Binder edits against a Roadblock/LAMTOR2 domain-containing protein

The target is a Roadblock/LAMTOR2 domain-containing protein from a Deltaproteobacteria bacterium.

Target sequence: MTFREILERIVLQTPGALAGAVMAADGIPIDELEREEGSVDLTAVAVEFQRVLDQARKVAGALYGPSGGGLEELILITSVHQLYFRQIDDEFFVTIALKTTGSLGKARYLVRSLLQELRDAL

Starting minibinder sequence: MSLEELLEIVEEYVPKFNDEGLKGLLKLAKKKAKRIASGEEVSVEMVREQIENMARNTPPDEPSSMSIEEAKKLFREELERVVEEVSQ

Structure prediction before any mutation:
């Protein structure tokens, strides 16, 4: 499957999902999908979310060391949006943006069920 | 796909990237090079599409601090190193 096909399945099948992107760890999207154009500024989200992810990765490293496993998932819930992060491998991740009423559980389920497809597309 | 084909595509697109984009492109290219060196079949069309998407998704901002020729040299050196590592 292509990244576009994987993102379409996740975003279009998740109630309240607004957008999704597959990204390199430096925050450059390899591919992205917005359910509605202009609903989410994925570039701005990527920049600021990267800073949160970097700190979360430092916490994981401090607690468990480099051999204890890295950050796998992170959920950020705000009064505006929900953001779901999932590490694909050591250098790439997927992120999903949802409305506050969106089905985070469905998004998480679909991402986890398609994780091998994401790895294979890399 | 061969390593030479990967390098040709990467070098074609290097001028389209800023500094942050080049970091991401290098990470993707090294992953593809590892698969090639391991004998896996890698689609030329898929790689080109992924790199084109990265170029279009790179925010328009400041020019790259690295010259095009320096970037091409970096990519060649890093991809050749990755292939050599897998072959040992």

All structures and binding outcomes here are computed predictions, not measurements.

What does E20->Q + K23->Q + L28->E + Q50->M do to the starting binder? It brings a large predicted loss, so the start remains the baseline. Originally, binder E20 and L28 on helix 2 rest against target I28 and F92, and Q50 on helix 3 against target F3 and I30. The variant cannot be placed reliably. A charge beside the aromatic F92 may be costly, but no edit can be blamed alone.

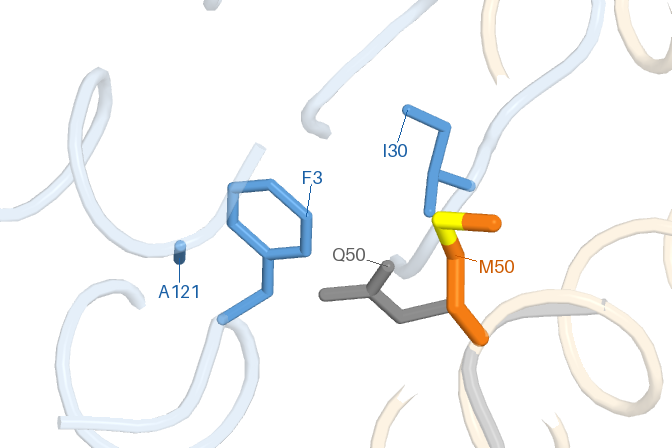
Q50->M overlaid on the earlier pose, with the old side chain gray, the new one orange and target F3, I30 and A121 blue. Throughout, dashed lines are the polar contacts of just the one model drawn; the discussion ignores those that don't recur across predictions.

How does Q50->N fare alone? The prediction is essentially unchanged, and the baseline stays. The shorter amide still meets target F3 and I30 but gives up a hydrogen bond to the A121 backbone, which suggests that bond is dispensable.

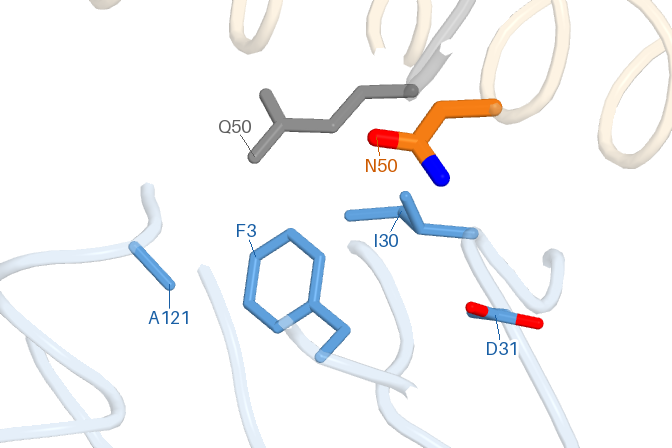
Q50->N beside target F3, I30, D31 and A121.

What comes of K31->R + M46->L + Q50->N + E52->R? This variant is superior by the score and becomes the baseline. On helix 2, binder K31 forms a salt bridge only with target D89, whereas arginine's broader charged group also reaches D90 and E91. On helix 3, L46 settles against target T2 where methionine merely grazed A121, while position 52 has no lasting contact. Binder N53 gains hydrogen bonds to target I30 and E32. The four edits share the credit.

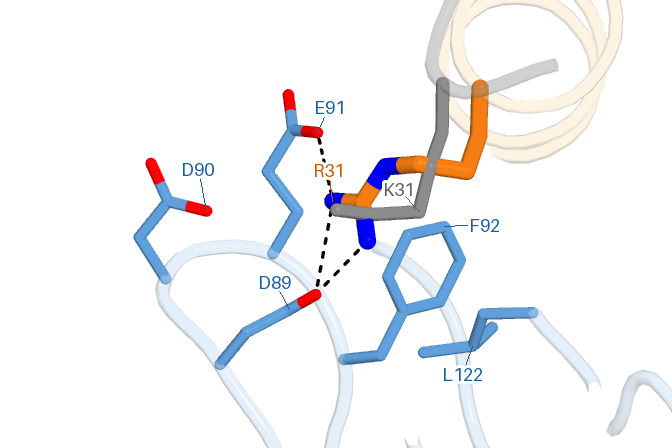
K31->R with target D89, D90, E91, F92 and L122.

What if N50->Q restores the glutamine? The result is a predicted loss. The bond to the target's A121 backbone returns, but binder R31 loses its salt bridges to target D90 and E91. Since the two amides were level earlier, asparagine's advantage probably depends on its surroundings, perhaps by letting R31 reach that acidic loop.

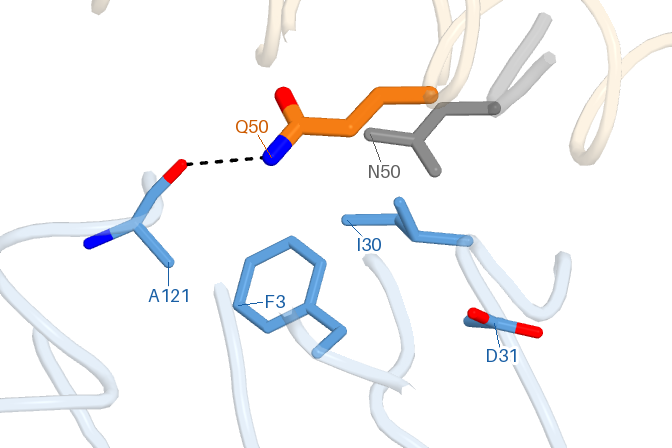
N50->Q near target F3, I30, D31 and A121.

How does N50->R compare? It is far inferior by the score, and no dependable binding arrangement emerges. A long, charged side chain plausibly fits poorly where asparagine meets the target's hydrophobic F3 and I30.

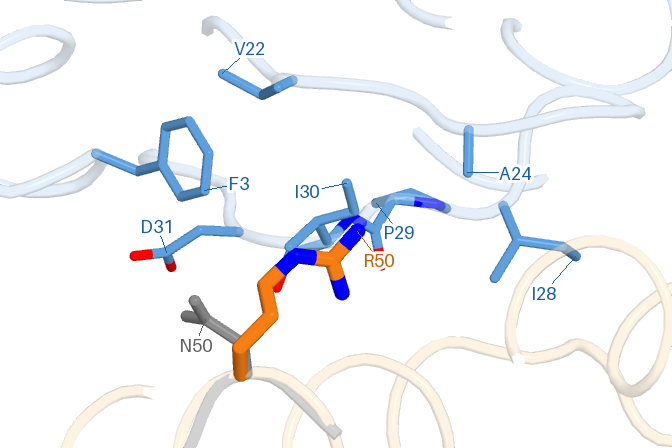
N50->R overlaid on the earlier pose, near target F3, I28, P29, I30 and D31.

What is the effect of R35->K on helix 2? It gives a predicted gain and is carried forward. Lysine keeps arginine's contact with target L122 and adds a hydrogen bond to the D120 backbone, while binder K27 recovers a salt bridge to target D26. The slimmer side chain may fit better against the end of the target's last helix.

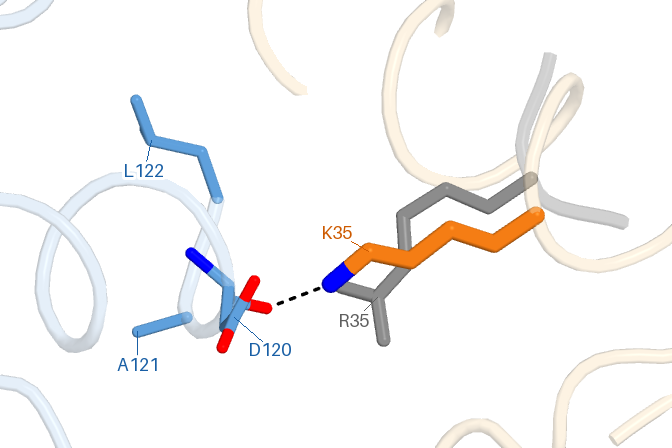
R35->K with target D120, A121 and L122.

What happens with G21->V on the same helix? A large predicted loss follows. Valine presses against target I28, which glycine only brushed, but binder N50 leaves target I30, and binder N53 trades its bonds to I30 and E32 for one to D31. The added bulk seems to disturb how helix 3 sits.

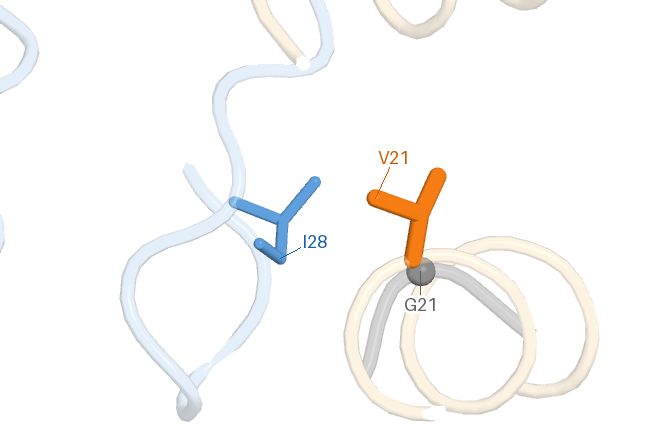
G21->V beside target I28.

Where does K32->W, also on helix 2, leave the design? It comes out about level and is not kept. Tryptophan retains the hydrogen bond to the target's A121 backbone but loses lysine's hold on L122. The binder shifts, bringing its K23 onto target I28 and its L28 onto target F3, so the changes may offset one another.

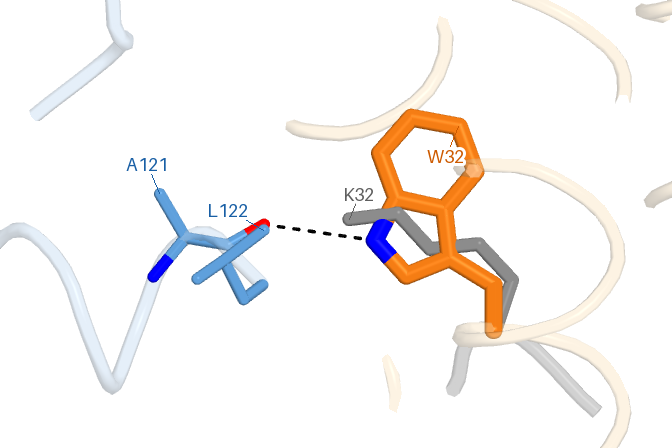
K32->W with target A121 and L122.

How does K27->S + R31->A + N53->S + D61->K turn out? The variant is inferior by the score. Binder S27 and A31 cannot form the salt bridges to target D26 and the D89 to E91 stretch, and as the binder shifts, its S53 bonds to target D31 instead of I30 and E32. Loop position 61 has no steady contact either way. Lost charge pairing is a likely cause, though it is not isolated.

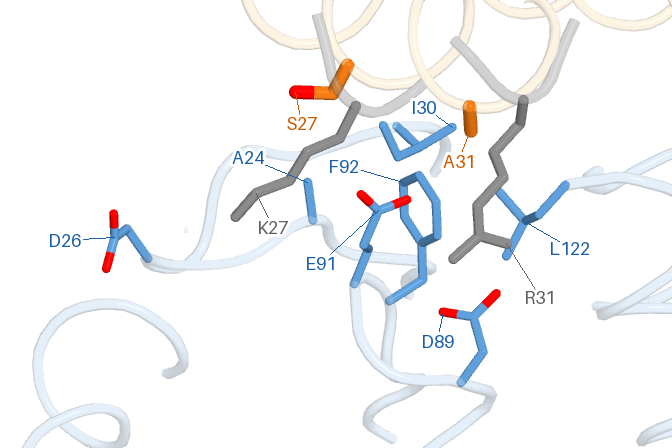
R31->A and K27->S near target A24, D26, D89, E91 and F92.

What does K27->Y bring? It yields a predicted gain and joins the baseline. Lysine formed a salt bridge with target D26 and lay against E91 and F92. Tyrosine hydrogen-bonds to D26 and nestles against A24, I28 and F92, so a ring with a polar tip appears to suit this hydrophobic patch with its acidic edge. The binder also shifts, moving its L28 from target I30 onto F3 and L122.

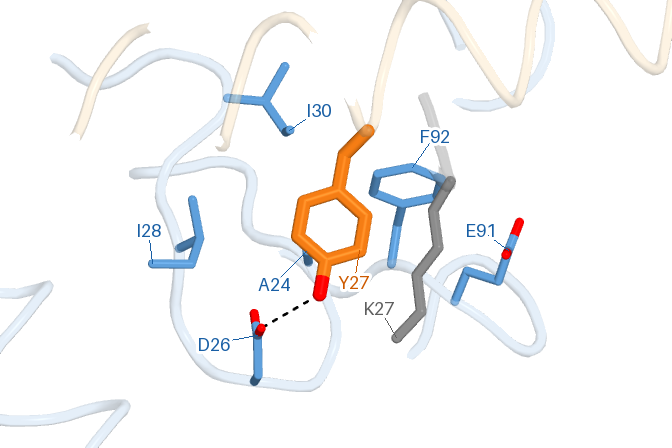
K27->Y among target A24, D26, I28, I30, E91 and F92.

What if R31->K now restores the lysine? The predicted loss is large. Arginine paired with target D89, D90 and E91 and lay along F92 and L122, whereas lysine only skims D89 and L122, and the binder sits differently altogether. This single edit indicates that positive charge alone is not enough here, and that arginine's reach and spread probably anchor the pose.

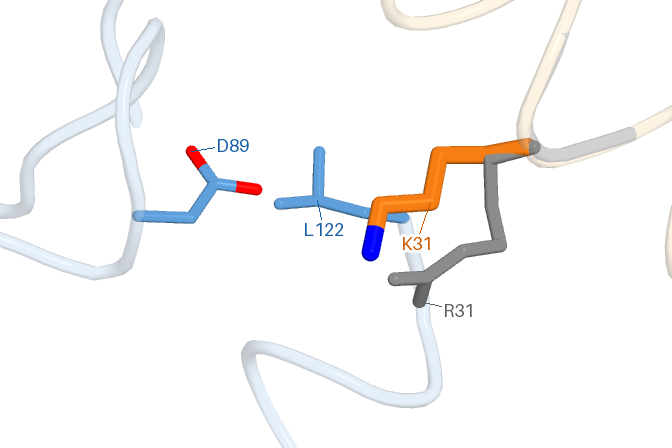
R31->K near target D89 and L122, with the old binder overlaid on the new pose.

How does the design respond to S2->T? The prediction holds steady, and serine stays. Neither residue makes lasting target contact from the binder's opening loop, and although binder R31 slips off target L122, there is no evident cost.

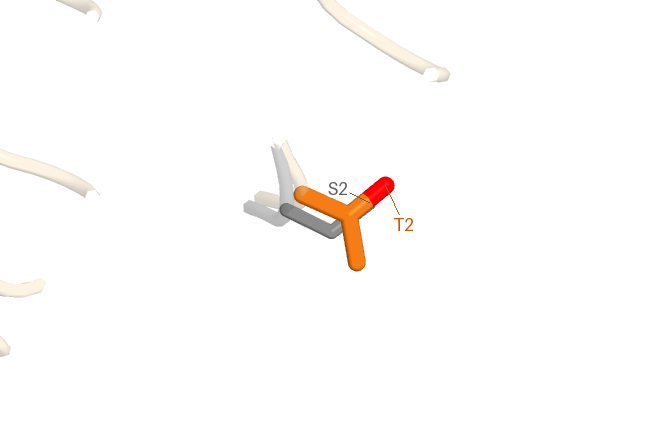
S2->T, with no target residue close enough to draw.

What results from Y27->F + L28->F + R31->K + N57->H? Together they produce a predicted loss. Without the hydroxyl, binder F27 has no hydrogen bond to target D26, and K31 bridges only to target D89. In the shifted pose, F28 lies on target I30 and F92, while H57 on helix 3 bonds to target E32 but drops asparagine's links to R4 and D31. The thinner polar network may explain the result. R31->K did more harm alone, so the effects of edits apparently depend on one another.

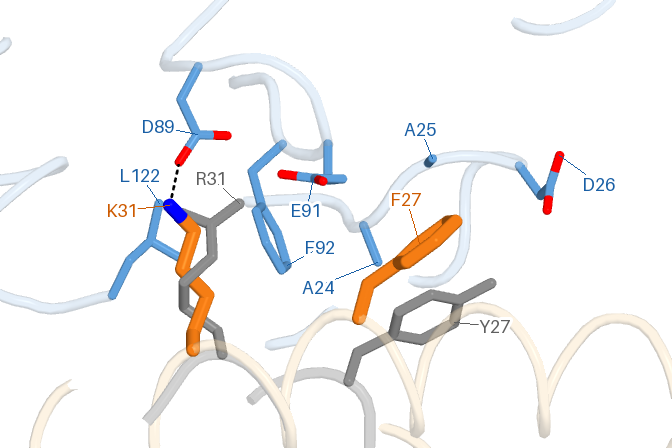
R31->K and Y27->F near target D26, D89, E91, F92 and L122.

How does E20->K + K23->R + R31->E + N50->Y perform? By the score, it is far inferior. Binder K20 reaches target D26 and R23 pairs with target E91, but position 31 loses its salt bridges. Y50 lies against target F3 and I30, and the shift takes binder Y27 off target A24 and I28. Reversing the charge that faced the acidic loop is a plausible cause, though the other edits may contribute.

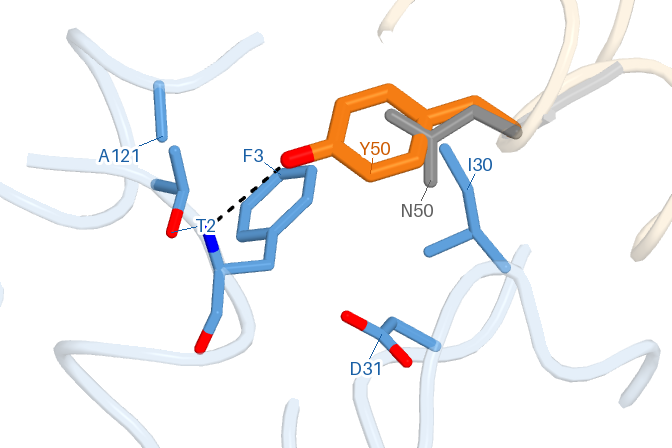
N50->Y near target T2, F3 and I30, with the old binder overlaid on the new pose.

What about E20->L + N50->Y + N53->D + M54->A? This set gives a large predicted loss. Binder L20 gains packing against target I28, P29 and T43, but Y50 lacks asparagine's bond to the target's F3 backbone. On the same helix, D53 puts a negative charge near target D31, and A54 scarcely reaches target I30, where methionine rested. Any of these could outweigh the new packing.

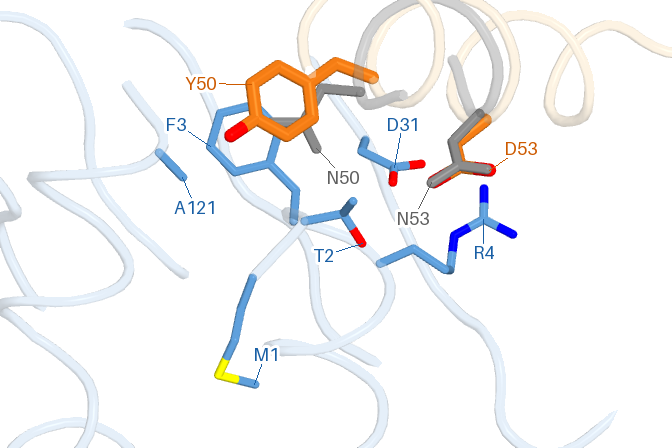
N50->Y and N53->D near target T2, F3, R4, D31 and A121.

What does N50->S do? Serine is inferior by the score. It still touches target F3 but loses the bond to that residue's backbone and the contact with T2, and binder K35 loses its bond to target R119. Serine is probably too short to stand in for asparagine.

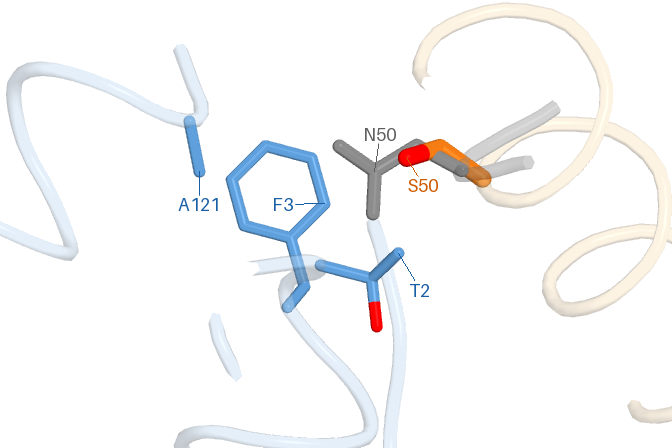
N50->S with target T2, F3 and A121.

The best design is the baseline reached with K27->Y, far superior to the start by the score and with a confidently predicted interface. It carries K27->Y + K31->R + R35->K + M46->L + Q50->N + E52->R.

Final sequence: MSLEELLEIVEEYVPKFNDEGLKGLLYLAKRKAKKIASGEEVSVELVRENIRNMARNTPPDEPSSMSIEEAKKLFREELERVVEEVSQ

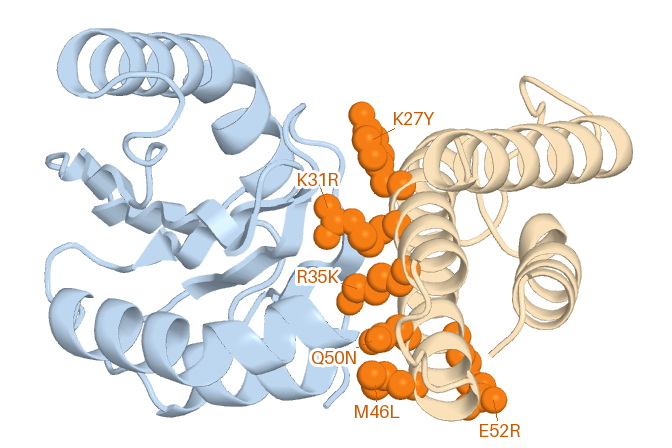
The final complex, with the target pale blue, the binder pale orange and side chains that differ from the start as orange spheres.

The predictions favor a binder that engages this target through helices 2 and 3. On helix 2, they favor tyrosine at 27 for target D26 and its hydrophobic neighbors, arginine at 31 for the acidic D89 to E91 stretch, and lysine at 35 for the target's C-terminal end. Binder L28 supplies hydrophobic packing, and K32 bonds to the target's terminal backbone, though tryptophan is tolerated there.

On helix 3, they favor a compact amide, asparagine, at 50 against target T2 and F3. Around it, hydrophobic binder L46 and M54 and polar N53 and N57 complete the modelled interface, though none is tested alone. The predictions disfavor valine in place of G21, lysine at 31, and arginine, serine or, in the improved binder, glutamine at 50. Acidic residues at 28, 31 and 53 also look best avoided, although that evidence comes only from combined edits.